The target was the anti-anti-sigma factor from Paenibacillus.

Target sequence: MTKPNADQNPFTIINEQQDGIQIFRLTGTVGYGNVQQAKTVLREQQIKARYYVFDLLELAWIDSTGLGMLISFAKEVRTDRPNVAIAAGGELRELLEMAKLDLVFPLYSTAAEAVNGANTDEGDRPLPLDKY

Starting antibody Fv, with heavy (HC) and light (LC) chains each numbered sequentially: VH: EVKLVESGGGLVQPGGSLKLSCATSGFTFSDGSMYWVRQNSEKRLEWVAFISFGSNLKFYADIVKGRFTISRDNAKNTLYLQMSRLKSEDTAMYYCTRLEFDIIENSSVPMYFPDWGQGTLVTVSA VL: DIQMTQTTSSLSASLGDRVTISCRASQDILKSLNWYQQKPDGTVKLLIFYTDRLESGVPSRFSGSGSGTDYSLTISNLEQEDIATYFCQQIIFILATFGGGTKLEIL

Here is the predicted structure of the unmutated complex.
Amino acid sequence: MTKPNADQNPFTIINEQQDGIQIFRLTGTVGYGNVQQAKTVLREQQIKARYYVFDLLELAWIDSTGLGMLISFAKEVRTDRPNVAIAAGGELRELLEMAKLDLVFPLYSTAAEAVNGANTDEGDRPLPLDKY
Amino acid sequence: EVKLVESGGGLVQPGGSLKLSCATSGFTFSDGSMYWVRQNSEKRLEWVAFISFGSNLKFYADIVKGRFTISRDNAKNTLYLQMSRLKSEDTAMYYCTRLEFDIIENSSVPMYFPDWGQGTLVTVSA
Amino acid sequence: DIQMTQTTSSLSASLGDRVTISCRASQDILKSLNWYQQKPDGTVKLLIFYTDRLESGVPSRFSGSGSGTDYSLTISNLEQEDIATYFCQQIIFILATFGGGTKLEIL
């Protein structure tokens, strides 16, 4: 299987808002060829929210520059407590864990679980981050 | 001390097959994602194949795709490269390397190869 | 694909010299640039990652700089053990592309 070329597979970012939580649902490819464009779209869509969720369940591909985009977003919106989580599964979740993003973000299997985590103390202890 | 030891290289005719092994120690192999990288006779280094720690992600350089298969046995702490339909341009020193990710200032995800084996030589010659 | 070019294939210098090895990318690589040292026996070691971050155990006489498409490795106070071939490398997962190498020799 050949990795997708970001220039050949554009991205889509659709945002939703629920109970003070902004959810970004990403699809397509986010990587070297389009990450600056993706950053611009995120900045334009961003609102002041108490919590942010990146729903990556339909995302086809992300490279290290796209992962850097997620980290930069979290740094920009950071508060005194964790306020950004990721929903991802399958191969993409393994990519995130390989890159140690599970130490930066709570990871959930679905966006609904991520939203539920934002409403409880579990949002402060992502698996397996509480072991560090 | 991290150690990576490649083996299984040798002389093979075009169209032949070889299986390379990389025995590892000094780190938790089941947490490590791995590459094969080769150095040809012109001394150019090029990546060959990638496998994630859990084997759910496997990628190949275009020039070897369909001919090479990367695999791992986490119980034996060993990485493999099955090479088939070998060509003269596959002649190279084959290294296994460990991929590391790092998060610098919570703003980027640098990647690099902190550990390399000594290599195993594959010669494809008629 | 991103190509990495080291236009100087061989460089000669004297002990104690300061040398600079250049590396150029065909496109902006966002500082995702590493340097490796390959000794004459074939041993490869990481020196610098992410343009200017020194790997643990590497002498401070090694330094890196650059941005965009242009990067360099500087070796201050050249020592005998620095006889090696130096490779630059970009990696934006999964693609890892190396320069052609610069062989450093002592006069």

All structures and binding outcomes described here were computed predictions, not measurements.

## Candidate 1

LC I92K/F93Y gave a large predicted loss against the starting design. LC I92 had packed on target Y32, D63 and T65, and LC F93 on target W61, L95 and M98. Added charge and polarity may have suited these packing sites poorly, but no reliable pose emerged to show it. The start remained the working design.

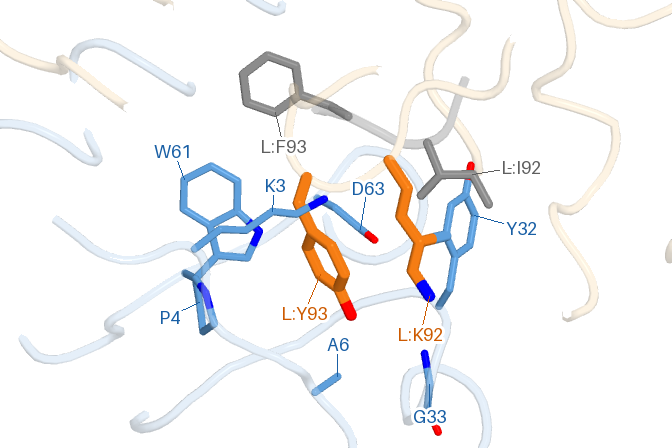
LC I92K/F93Y near target Y32, W61 and D63, with old side chains in gray, new ones in orange and target residues in blue. These views use one predicted model apiece and draw its polar contacts as dashes; the text counts only contacts that most of the models share.

## Candidate 2

With HC F53Y/I103S, computed binding went down sharply. HC F53 had rested against target E94, E97 and M98, and HC I103 against target I71. Both swaps made a nonpolar contact residue more polar, and serine also removed bulk. The candidate could not be placed confidently, and either swap might have been responsible.

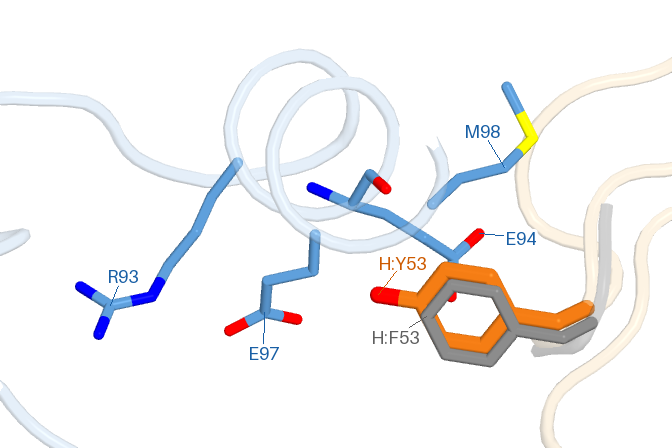
HC F53Y laid onto the working design's pose, beside target E94, E97 and M98.

## Candidate 3

HC K58G with LC I94V was expected to hurt badly. HC K58 had only grazed target M1, while LC I94 had packed on target K3. These modest contacts did not explain why the pose became uncertain. Glycine may have loosened CDR-H2 by giving its backbone more freedom.

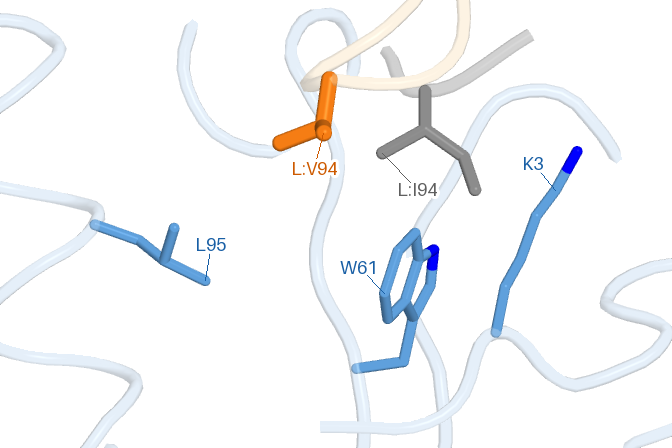
LC I94V with target K3, W61 and L95.

## Candidate 4

HC N106D with LC F93K was predicted to be harmful. HC 106 merely traded a faint touch on target K75 for one on G68. At LC 93, lysine left the target's hydrophobic W61, L95 and M98 and lay against Y32, a plausible source of the loss.

Elsewhere, HC S108 gained packing on target T65 and LC I92 a backbone hydrogen bond to target S64, but LC I92 and I94 lost target D63 and K3, respectively.

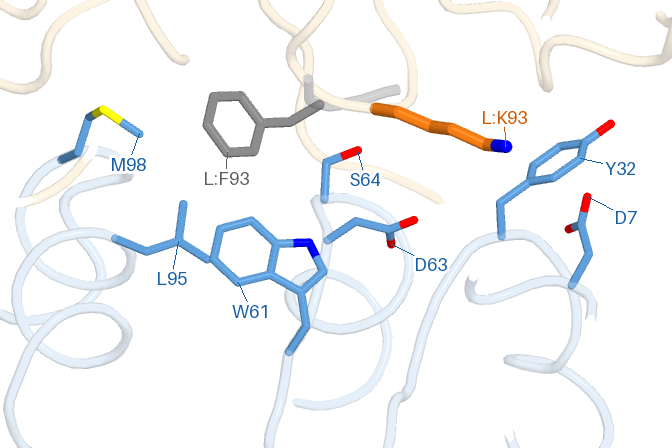
LC F93K among target Y32, W61, L95 and M98.

## Candidate 5

HC L57S/E100D was predicted to be strongly deleterious. HC L57 had packed on target E91 and L95, and HC E100 had formed a salt bridge with target K100. Serine offers less nonpolar surface, and aspartate keeps the charge with a shorter reach. Either could have mattered, but there was no dependable pose to inspect.

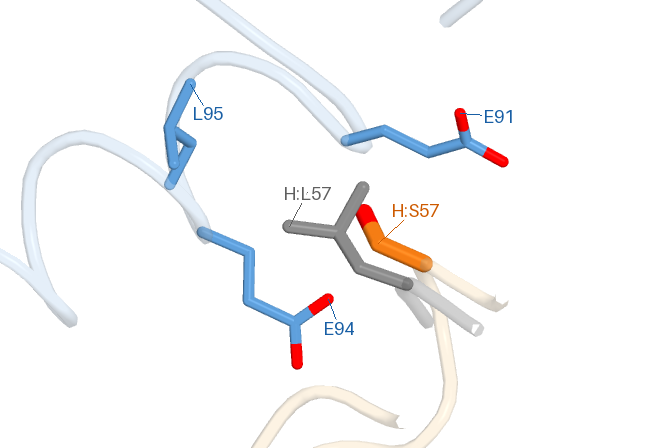
HC L57S beside target E91, E94 and L95.

## Candidate 6

HC F59Y with LC L30Y brought a predicted gain. HC Y59 kept the packing on target W61, added packing on target M1 and hydrogen-bonded to the M1 backbone. LC Y30 likewise retained target Y32 and T65 while adding a hydrogen bond to the Y32 backbone. Tyrosine seemed to suit both sites because its ring preserved packing while its hydroxyl offered a polar contact.

In CDR-H3, HC I103 reached target V104, HC S108 reached target T65, and HC V109 made a backbone-to-backbone hydrogen bond with target S64. Neither swap was tested alone, and both entered the working design.

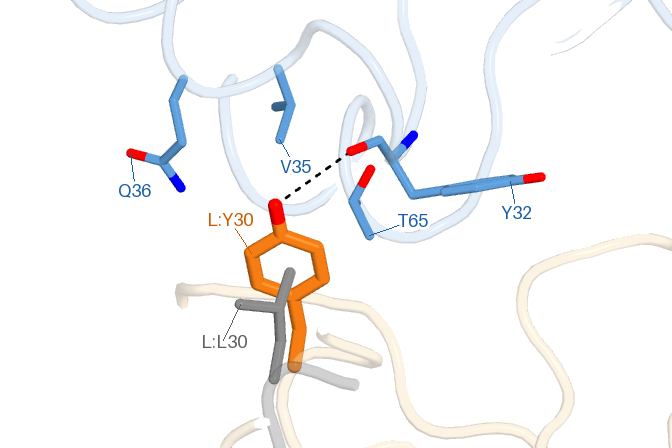
LC L30Y near target Y32, Q36 and T65.

## Candidate 7

A large predicted loss followed HC S33F/V109D. The small HC S33 had sat against target M98, while HC V109 had packed on target L67 alongside its backbone bond to S64. No trustworthy pose remained. Phenylalanine may have crowded the methionine, or aspartate may have paid the cost of burying a charge beside leucine.

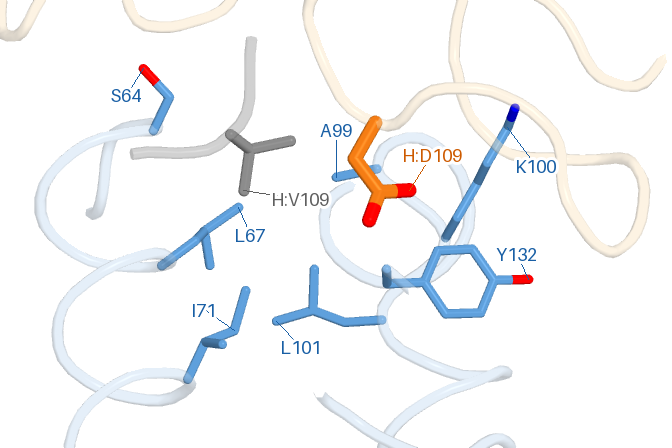
HC V109D laid onto the working design's pose, near target S64, L67 and I71.

## Candidate 8

LC I92Q alone was predicted to be very harmful. Glutamine still packed on target Y32 and D63 but no longer on T65. Although LC F93 gained target L67 and A99, HC Y59 lost target W61, HC I103 lost target V104, and LC Q27 lost target Y32. This isolated swap suggested that the branched, nonpolar isoleucine helped seat both chains in a way flexible, polar glutamine could not.

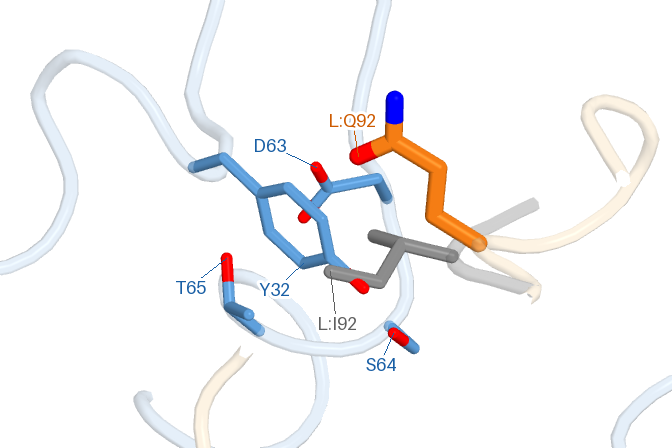
LC I92Q against target Y32, D63, S64 and T65.

## Candidate 9

Computed binding fell steeply with HC F50Y/N56D. HC F50 had packed on target M98, and HC N56 had packed on and hydrogen-bonded to target E94. Aspartate would put a negative charge beside that glutamate, and tyrosine a hydroxyl near the methionine. With the pose unresolved, both explanations remained inferences.

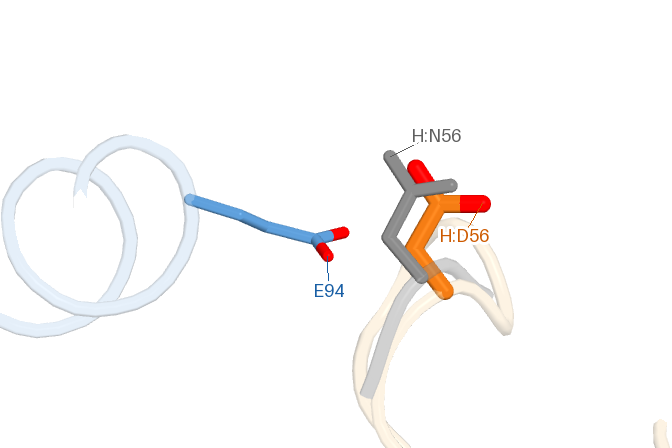
HC N56D next to target E94.

## Candidate 10

The single swap HC I104L was predicted to be beneficial. Isoleucine had only brushed target Y132, and leucine only brushed target K75 and Y132, so direct contact explained little.

Its neighbours changed more. HC E105 gained a backbone hydrogen bond to target K75, and HC S107 packed on target I71 and S72, while the CDR-H3 contacts gained in candidate 6 disappeared. Leucine's different branching probably let the loop settle differently along the target helix. The swap was carried forward.

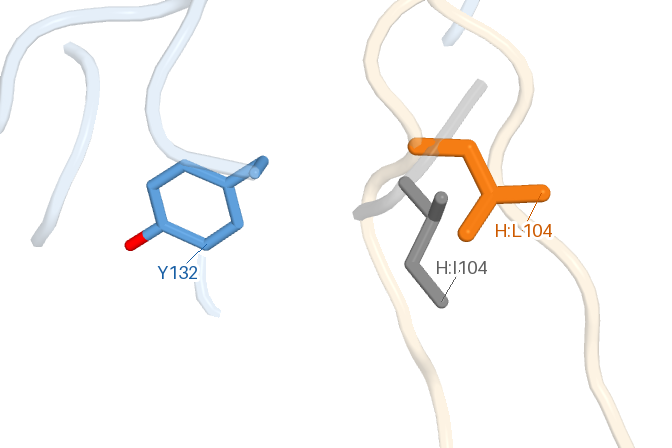
HC I104L beside target Y132.

## Candidate 11

HC S33N/S107G was expected to hurt. Asparagine at HC 33 preserved packing on target M98, but glycine at HC 107 gave up packing on target I71 and S72, only skimming them and G68. HC F101 also lost a backbone hydrogen bond to target K100. Weaker loop packing was a plausible cause, although the larger residue at HC 33 could have contributed.

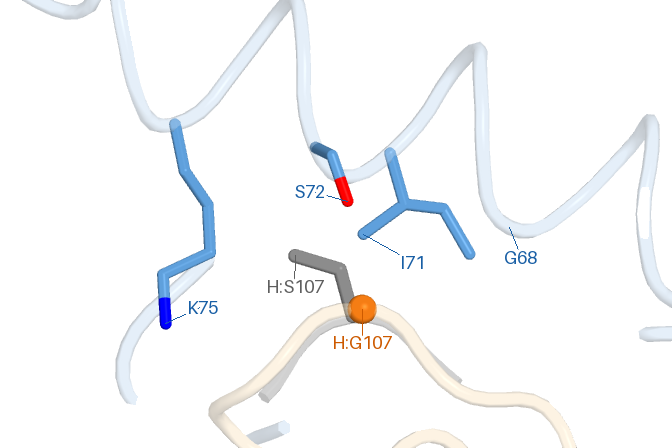
HC S107G along target G68, I71, S72 and K75.

## Candidate 12

Pairing HC V109A with LC I92R produced a large predicted loss. HC V109 had covered target L67, and LC I92 had fitted against target Y32, D63 and T65. The new contacts could not be modelled reliably. Alanine may have been too short, and arginine echoed the earlier lysine and glutamine by putting a long, polar side chain at LC 92.

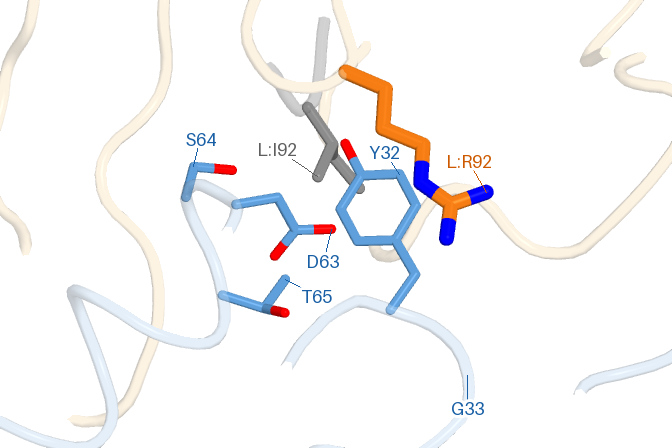
LC I92R near target Y32, D63 and T65.

## Candidate 13

HC F50L with LC I92V was predicted to be highly deleterious. Both swaps kept hydrophobic character but shrank a packing residue, HC 50 against target M98 and LC 92 against target Y32, D63 and T65. No convincing pose was found, suggesting that size and shape mattered at one or both sites.

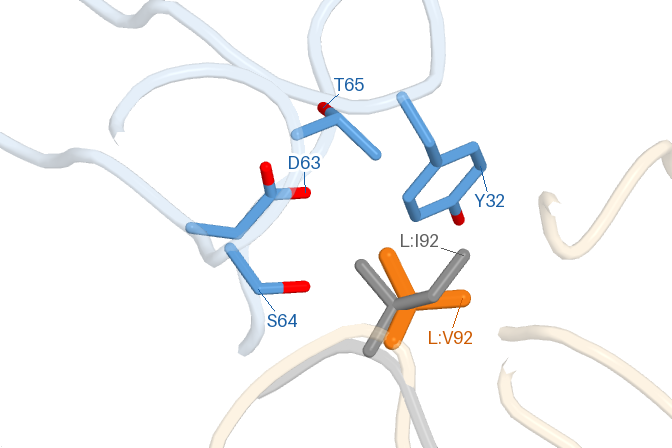
LC I92V with target Y32, D63, S64 and T65.

## Candidate 14

Computed binding went up with HC G54K/N56I. HC K54 kept glycine's backbone hydrogen bond to target E94, packed on that residue and formed a salt bridge with target E97. HC I56 gave up asparagine's hydrogen bonds to target E94 but packed on both E91 and E94. Nearby, HC L57 gained packing on target E94, while HC S55 lost its backbone bond to it.

This acidic helix appeared to welcome a positive charge, as well as nonpolar contact along its glutamates' carbon stems. The swaps' separate effects were unknown, and both joined the working design.

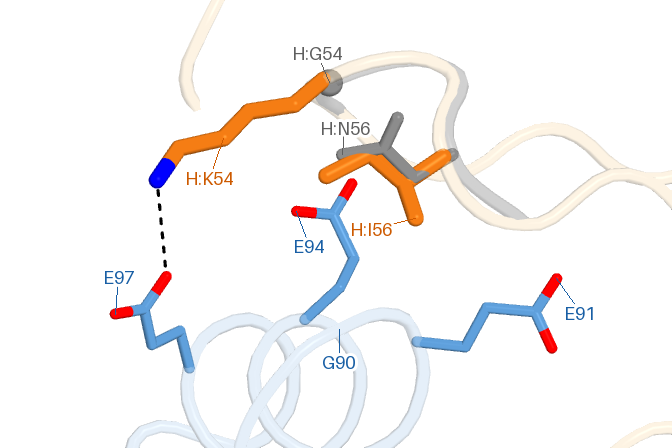
HC G54K/N56I beside target E91, E94 and E97.

## Candidate 15

HC L57I with LC I92V gave a predicted loss. HC I57 retained target E91 and L95 but exchanged packing on E94 for a backbone hydrogen bond, which HC I56 also gained. LC V92 kept target Y32 and D63 but lost T65, as glutamine had. That pattern suggested isoleucine's extra carbon was useful at LC 92, though the HC swap could have shared the blame.

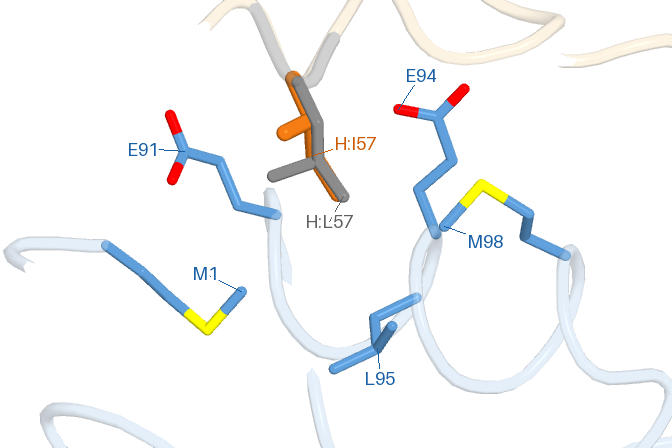
HC L57I near target E91, E94 and L95.

## Candidate 16

HC F101L with LC F93Y was predicted to be harmful. HC L101 still packed on target M98 and A99. LC Y93 kept target W61 and L95 and added M1 and D63, but lost M98, perhaps because its hydroxyl favored more polar surroundings.

HC I103 gained target L101 and LC Y30 gained target T65, while HC Y59 lost target W61. LC I92 traded target T65 for a backbone-to-backbone hydrogen bond with target S64. These mixed changes singled out neither swap, and neither was kept.

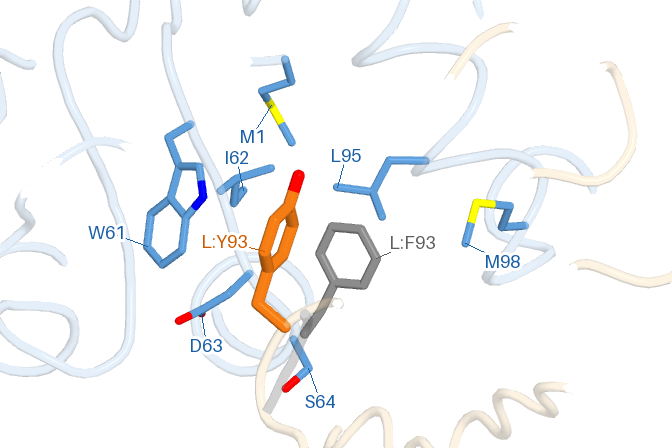
LC F93Y among target M1, W61, D63, L95 and M98.

## The final design

Candidate 14 was the best overall, with a large predicted gain over the start. It carried HC G54K/N56I/F59Y/I104L and LC L30Y.

Final sequence: VH: EVKLVESGGGLVQPGGSLKLSCATSGFTFSDGSMYWVRQNSEKRLEWVAFISFKSILKYYADIVKGRFTISRDNAKNTLYLQMSRLKSEDTAMYYCTRLEFDILENSSVPMYFPDWGQGTLVTVSA VL: DIQMTQTTSSLSASLGDRVTISCRASQDIYKSLNWYQQKPDGTVKLLIFYTDRLESGVPSRFSGSGSGTDYSLTISNLEQEDIATYFCQQIIFILATFGGGTKLEIL

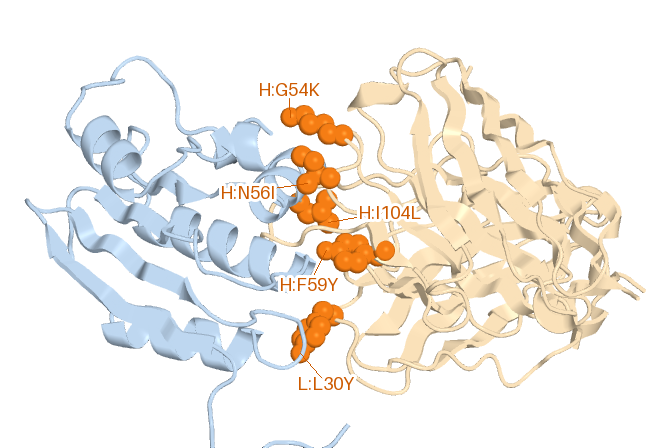
The whole final complex, with the target in pale blue, the binder in pale orange and side chains that differ from the start as orange spheres.

## What the target favored

The predictions favored nonpolar cover over target W61, L95 and M98, supplied by phenylalanines at HC 50, 53 and 101 and LC 93 and leucine at HC 57, with a small serine at HC 33. Isoleucine at LC 92 suited target Y32, D63 and T65, and every candidate replacing it fared worse. Tyrosines at HC 59 and LC 30 were favored as a pair, beside target W61 and Y32.

Along the target's acidic E91, E94 and E97, the preferred combination was lysine at HC 54 with isoleucine at HC 56, while HC E100 supplied the opposite charge for target K100. In CDR-H3, HC I103, S107 and V109 lay along target L67, I71 and S72, with leucine at HC 104 apparently helping indirectly.

The predictions argued against adding charge or polarity at the hydrophobic contacts, shrinking packed side chains, introducing glycine into the loops, or placing an acid beside target E94. Most of these cautions came from paired swaps, so they were less certain than the preferences for isoleucine over glutamine at LC 92 and leucine over isoleucine at HC 104.